A site that mixes exposed aromatic and aliphatic side chains with charged, polar loops poses a chemical problem: a binder must cover the greasy surface without depriving nearby polar groups of partners. Here the site belongs to a GNAT-family acetyltransferase, and the binder is a 113-residue nanobody. All structures and binding effects are computed, not measured, and may be mistaken.

Target sequence: MKKPLIKVPFAFFIRDDTEQIIAGCSGSVMYGSIYTDLLWVHSDYRGKGFGRQLMEKVHDYGREMHCKIATVATMNFQKAKVFYEKLGYKCDLVRPGYVDGATCMFLKKVL

Starting nanobody: EVQLVESGGGVVQPGGSLRLSCVASRITFILAVMAWYRQTPGNQRDWLATILPNGITDYADSVKGRFTVSRDNAKNTVYLQMNSLRPEDTALYYCRDLQRGYWGQGTLVTVSS

Numbering is sequential along each chain and follows no antibody scheme. Substitutions are always in the binder, mostly in its binding loops, CDR1 to CDR3. Each mutant is made from and compared with the baseline, the best design so far, which changes only when a mutant beats it.

Problem. In CDR2, Leu52 rests against target Phe13 and Leu38, and Asn54 hydrogen-bonds to target Ser26. Does Leu52Asp + Asn54Gly make the predicted association less stable?

Solution. Yes, far less stable, and no reliable binding arrangement emerges. A carboxylate beside two hydrophobic side chains is a plausible cause, though glycine may also loosen the loop.

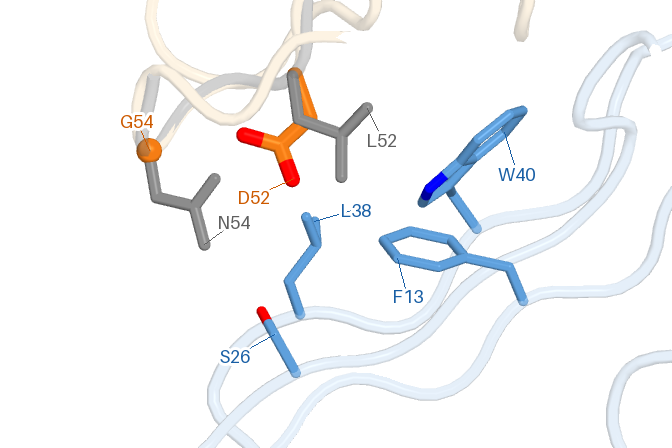
Leu52Asp + Asn54Gly near target Phe13, Ser26 and Leu38, with old side chains gray, new ones orange and target residues blue. The close-ups each come from a single predicted structure, whose polar contacts are dashed; the text counts only contacts that most of the models share.

Problem. In CDR3, Arg96 hydrogen-bonds to target His42 and forms a salt bridge with Asp44, while Gln99 touches target Trp40 and makes a backbone hydrogen bond to Arg46. What is the expected affinity change for Arg96Leu + Gln99Met?

Solution. A large decrease. The new contacts are uncertain, but leucine cannot replace either polar interaction of Arg96, which may explain the loss.

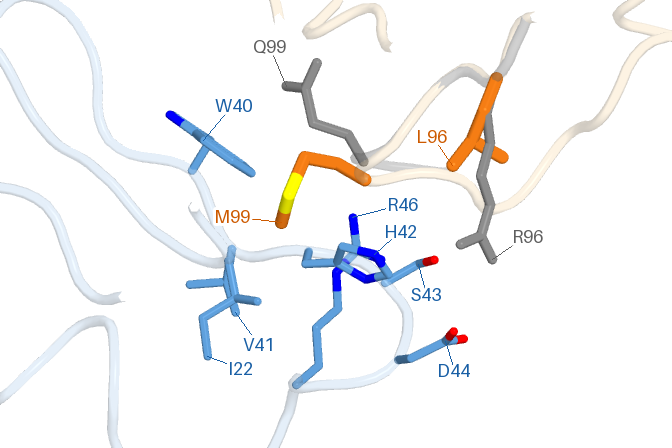
Arg96Leu + Gln99Met beside target Trp40, His42, Asp44 and Arg46.

Problem. Leu98 lies against target Trp40 and His42, with backbone hydrogen bonds to Ser43, and Leu52 covers target Phe13 and Leu38. Does Leu52Tyr + Leu98Arg improve predicted binding?

Solution. No, it makes binding much worse, and the nanobody cannot be placed with confidence. Either larger, more polar side chain could disrupt a snug leucine contact.

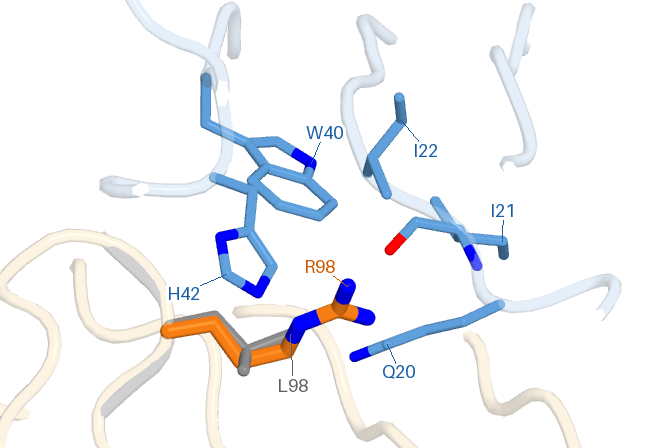
Leu98Arg near target Ile21, Trp40 and His42.

Problem. In CDR2, Pro53 touches target Leu38, while Asp58 pairs with the charge of target Arg15 and leans on Ile21. Could Pro53Asp + Asp58Trp cost the binder some of its modelled grip?

Solution. Yes, the grip loosens greatly, leaving no dependable structure. Possible causes include a charge beside target Leu38 and a bulky ring replacing a salt bridge.

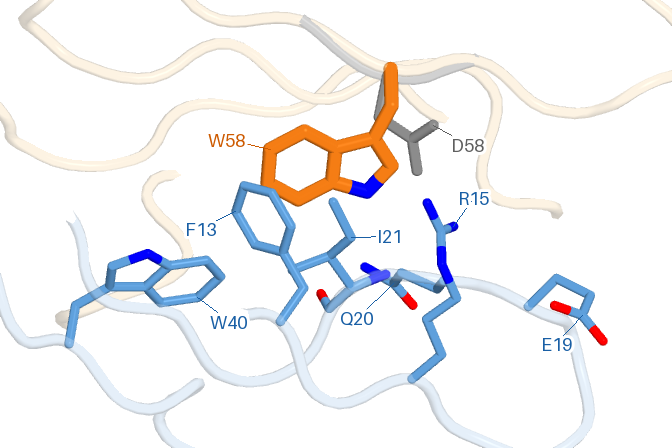
Asp58Trp among target Phe13, Arg15, Glu19 and Ile21.

Problem. Val33 in CDR1 sits against target Trp40, and Asp58 meets target Arg15 and Ile21. What's the computed verdict on Val33Met + Asp58Tyr?

Solution. Unfavourable, with far weaker binding predicted and the geometry unresolved. Both replacements are larger, so crowding is a reasonable guess.

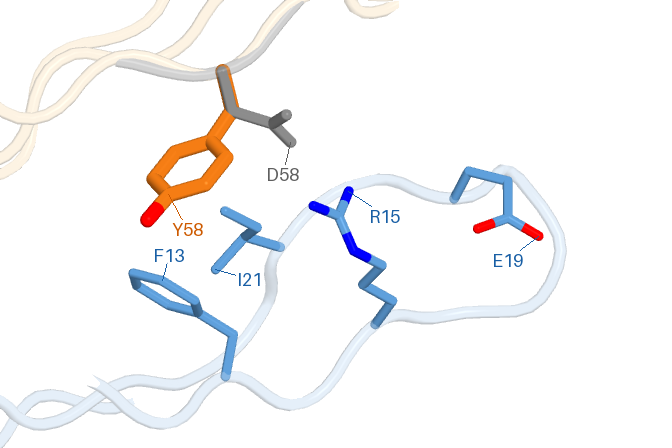
Asp58Tyr beside target Phe13, Arg15 and Ile21.

Problem. Asn54 hydrogen-bonds to target Ser26, while Arg100 in CDR3 only grazes target Ser43 and Arg46. Does Asn54Val + Arg100Ile make the modelled association less stable?

Solution. No, stability is about the same, and the baseline stays. Val54 has no lasting contact, and Ile100 grazes the same target residues as before. The bond to target Ser26 seems dispensable, unless the two substitutions offset each other.

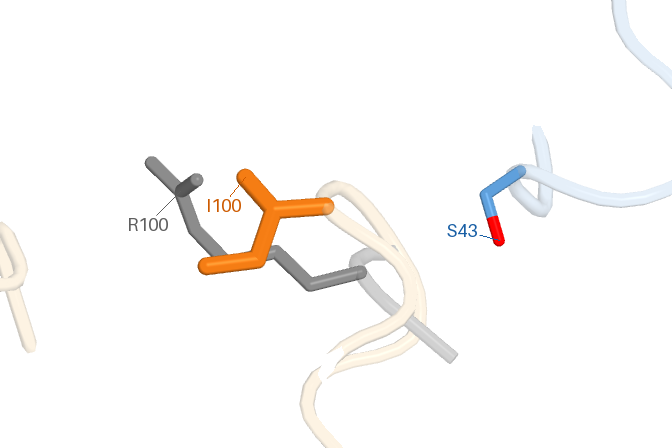
Arg100Ile near target Ser43.

Problem. Asp58 contacts target Arg15 and Ile21, and Leu98 contacts target Trp40, His42 and Ser43. What is the expected affinity change for Asp58Asn + Leu98Tyr?

Solution. A steep decrease, with no trustworthy contacts to inspect. The lost charge or an ill-fitting tyrosine could be responsible, and this mutant cannot separate them.

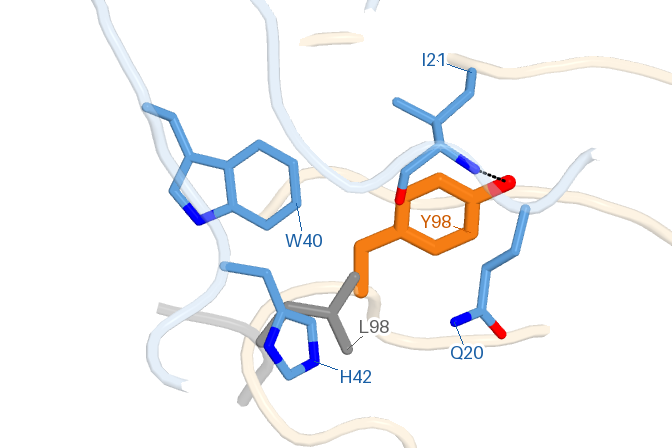
Leu98Tyr beside target Trp40 and His42.

Problem. Starting from those same contacts of Asp58 and Leu98, does Asp58Met + Leu98Tyr improve predicted binding?

Solution. No, it is again far worse, with no clear placement. Tyr98 is common to both mutants, suggesting that its ring fits poorly beside target Trp40 and His42, although both also remove Asp58.

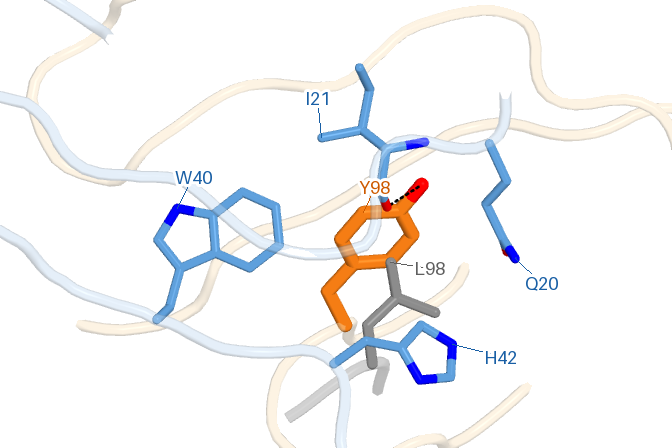
Leu98Tyr with target Gln20, Ile21, Trp40 and His42.

Problem. Asp58 holds its salt bridge to target Arg15, while Arg100 skims target Ser43 and Arg46. Could Asp58Met + Arg100Asn cost the binder some predicted grip?

Solution. Yes, the grip loosens, and the arrangement is uncertain. Methionine may lack the polar group that position 58 needs. The loss is smaller than when Met58 accompanies Tyr98, which adds to the suspicion of that tyrosine.

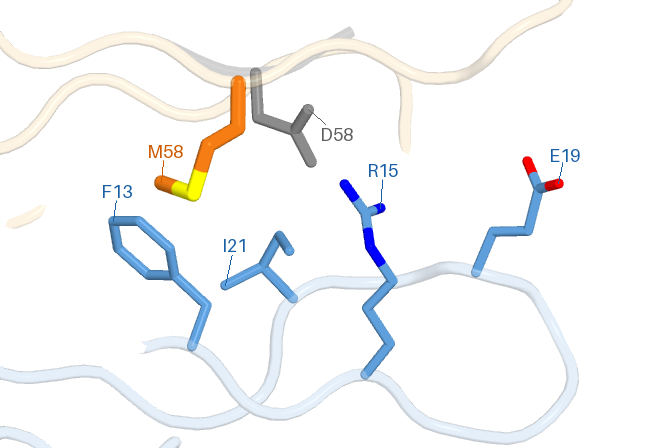
Asp58Met near target Arg15, Glu19 and Ile21.

Problem. Leu52 presses against target Phe13 and Leu38, and Gly101 in CDR3 just reaches target Ser43. What's the verdict on Leu52Tyr + Gly101Asn?

Solution. Unfavourable: predicted binding is much weaker, and no convincing complex forms. Both Tyr52 mutants fare badly, hinting at limited room, though losing glycine could also strain CDR3.

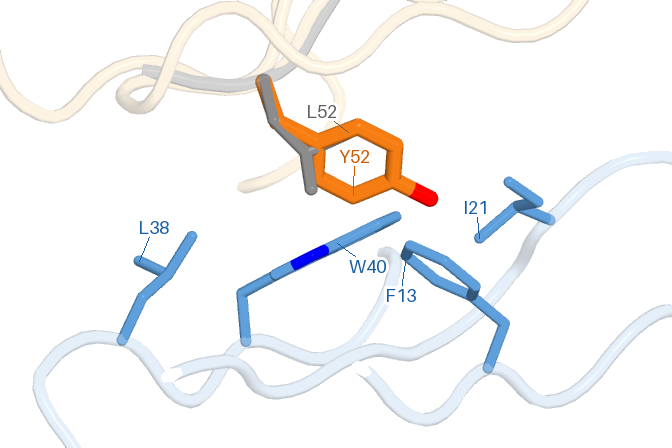
Leu52Tyr among target Phe13, Ile21, Leu38 and Trp40.

Problem. Asp58 engages target Arg15 and Ile21, while Arg100 brushes target Ser43 and Arg46. Does Asp58Asn + Arg100Leu make the computed association less stable?

Solution. No, it becomes more stable, and both substitutions enter the baseline. Asn58 still leans on target Ile21 but trades the salt bridge for hydrogen bonds to the backbone of target Glu19 and Ile21. Leu100 only brushes target Ser43. Elsewhere, Leu52 gains contact with target Trp40, and Arg96 loses its hydrogen bond to target His42.

An amide can donate hydrogen bonds where a carboxylate cannot, which may suit this target loop, although Leu100 could contribute. The earlier loss with Asp58Asn + Leu98Tyr now points more firmly to the tyrosine.

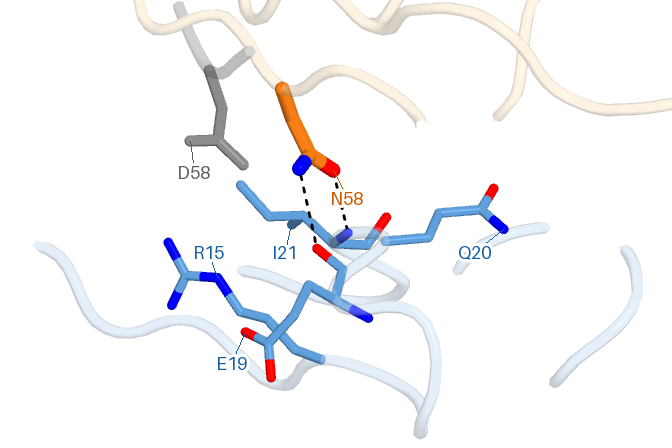
Asp58Asn beside target Arg15, Glu19, Gln20 and Ile21.

Problem. Val33 touches target Trp40, and Asn58 bonds to the backbone of target Glu19 and Ile21. What is the expected affinity change for Val33Glu + Asn58Gly?

Solution. A large decrease, without a reliable structure. Glycine removes the bonding amide and glutamate brings charge to a hydrophobic contact, so either could be costly.

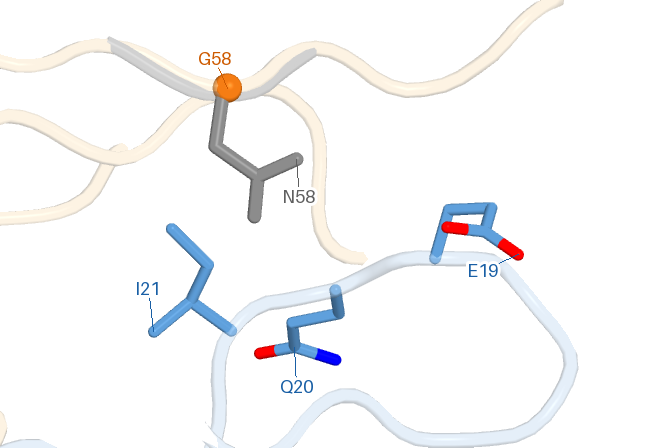
Asn58Gly near target Glu19, Gln20 and Ile21.

Problem. Asn58 bonds to that same target backbone, and Leu100 lightly touches target Ser43. Does Asn58Asp + Leu100Asn improve modelled binding?

Solution. No, it makes binding worse. Asp58 regains the salt bridge to target Arg15 and stays against Ile21, Asn100 remains marginal, and Leu98 loses one backbone hydrogen bond to target Ser43. The amide's bonds may be worth more than the ion pair, but position 100 changes too.

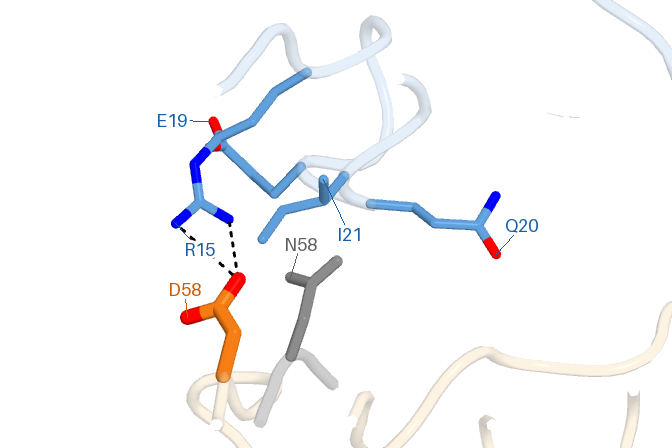
Asn58Asp with target Arg15, Glu19 and Ile21.

Problem. Leu52 now lies against target Phe13 and Trp40, while Gln99 touches target Trp40 and makes a backbone hydrogen bond to Arg46. Could Leu52Val + Gln99Tyr cost the binder some predicted grip?

Solution. Yes, the grip loosens. Val52 keeps target Phe13 but loses Trp40. Tyr99 retains the old contacts and adds packing against target Arg46, and framework Trp47 gains contact with target Glu19. These additions may fail to repay the shorter reach of valine, or tyrosine may carry its own cost.

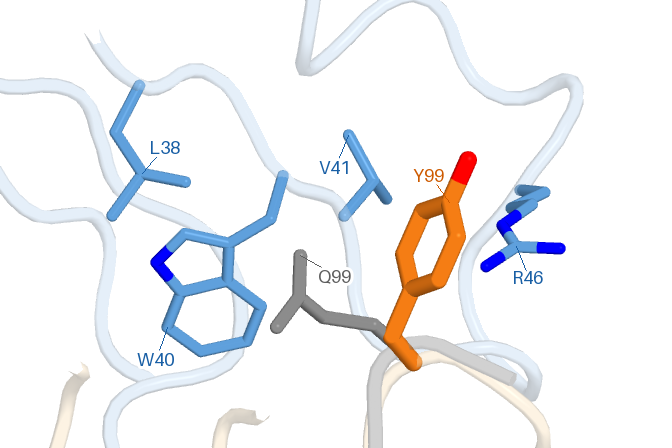
Gln99Tyr beside target Trp40 and Arg46.

Problem. Gln99 meets target Trp40 and Arg46, and Leu100 skims target Ser43. What's the verdict on Gln99Arg + Leu100Thr?

Solution. Favourable: predicted binding improves, and both substitutions join the baseline. Arg99 keeps the packing against target Trp40 and the backbone bond to Arg46, while Thr100 still skims target Ser43. These unchanged contacts do not explain the gain. A cation–π attraction between arginine and tryptophan is one possibility.

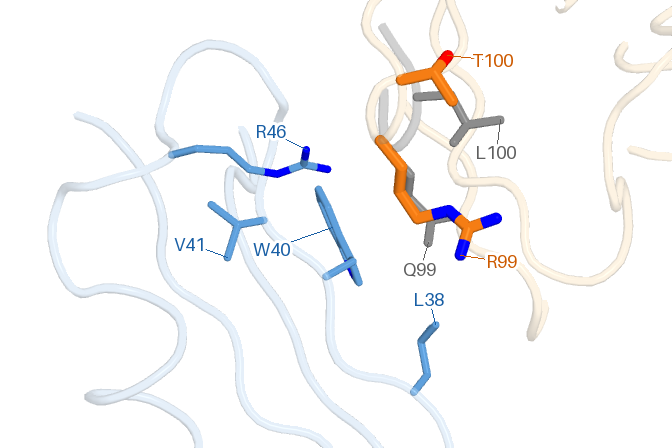
Gln99Arg + Leu100Thr near target Trp40, Val41 and Arg46.

Problem. Pro53 rests on target Leu38, and Arg96 forms a salt bridge with target Asp44. Does Pro53Thr + Arg96Pro make the predicted association less stable?

Solution. Yes, much less stable, with the binding geometry in doubt. Proline removes the charge and may distort the start of CDR3. Both mutants lacking Arg96 fare badly, consistent with an important salt bridge.

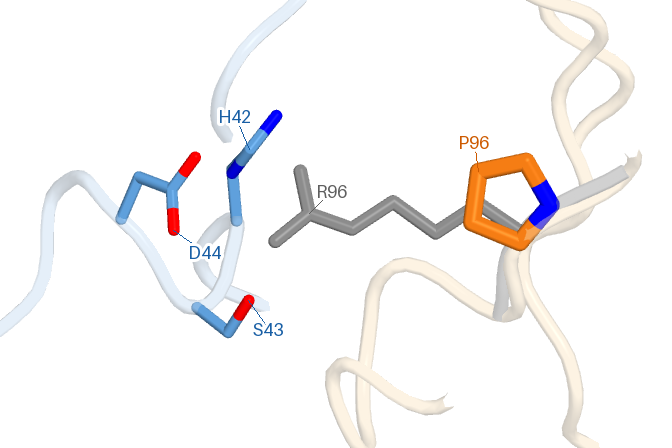
Arg96Pro beside target His42, Ser43 and Asp44.

Problem. Pro53 touches target Leu38, while Asn54 now only grazes target Ser26. What is the expected affinity change for Pro53Gln + Asn54Ser?

Solution. An increase, and both substitutions are kept. Gln53 still lies against target Leu38, and Ser54 makes no persistent contact. The contacts offer no clear explanation, though replacing proline might let CDR2 settle more comfortably.

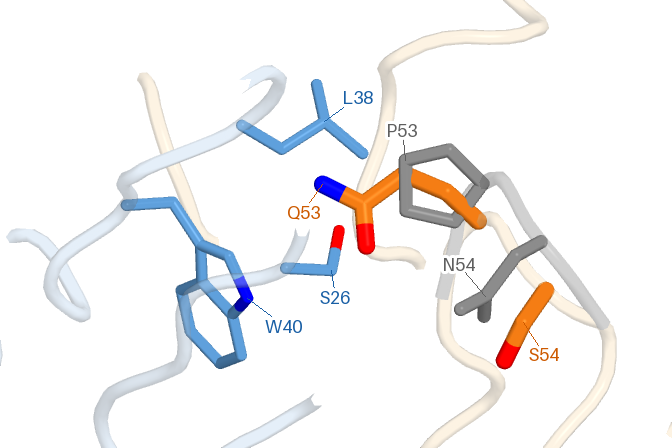
Pro53Gln + Asn54Ser near target Ser26, Leu38 and Trp40.

This last mutant is the best design overall: EVQLVESGGGVVQPGGSLRLSCVASRITFILAVMAWYRQTPGNQRDWLATILQSGITNYADSVKGRFTVSRDNAKNTVYLQMNSLRPEDTALYYCRDLRTGYWGQGTLVTVSS

Relative to the start it carries Pro53Gln + Asn54Ser + Asp58Asn + Gln99Arg + Arg100Thr. It is predicted to bind far better, and its interface is modelled with confidence.

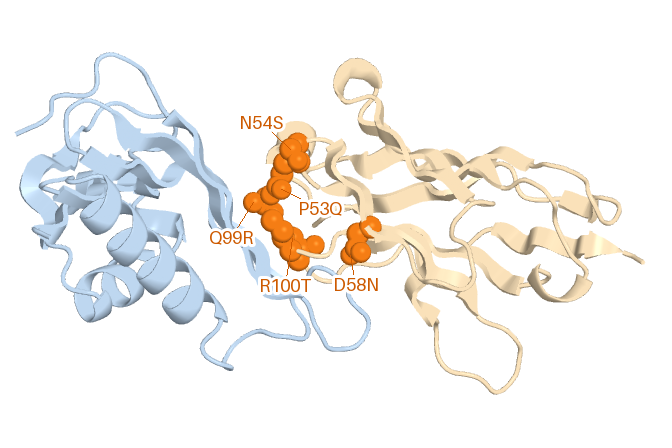
The final complex, with the target pale blue, the binder pale orange and side chains that differ from the start as orange spheres.

The predictions favour a binder that covers the target's hydrophobic strand residues with moderately sized aliphatic side chains: Val33 on target Trp40, Ile56 on target Phe13, and Leu52 across both while also reaching Ile21 in a target loop. Along the target's loops, they favour Asn58 bonding to the backbone of target Glu19 and Ile21, Arg96 pairing with target Asp44, and Leu98 resting on target His42 with backbone bonds to Ser43. Arg99 against target Trp40, Gln53 against target Leu38 and framework Trp47 against target Gln20 complete the interface, while positions 54 and 100 appear more permissive.

Because substitutions come in pairs, each individual preference is an inference. With that caution, the predictions favour keeping the charge at 96 and avoiding acidic side chains at 33, 52 and 53, aromatic rings at 52, 58 and 98, and a side chain at 52 too short to reach target Trp40.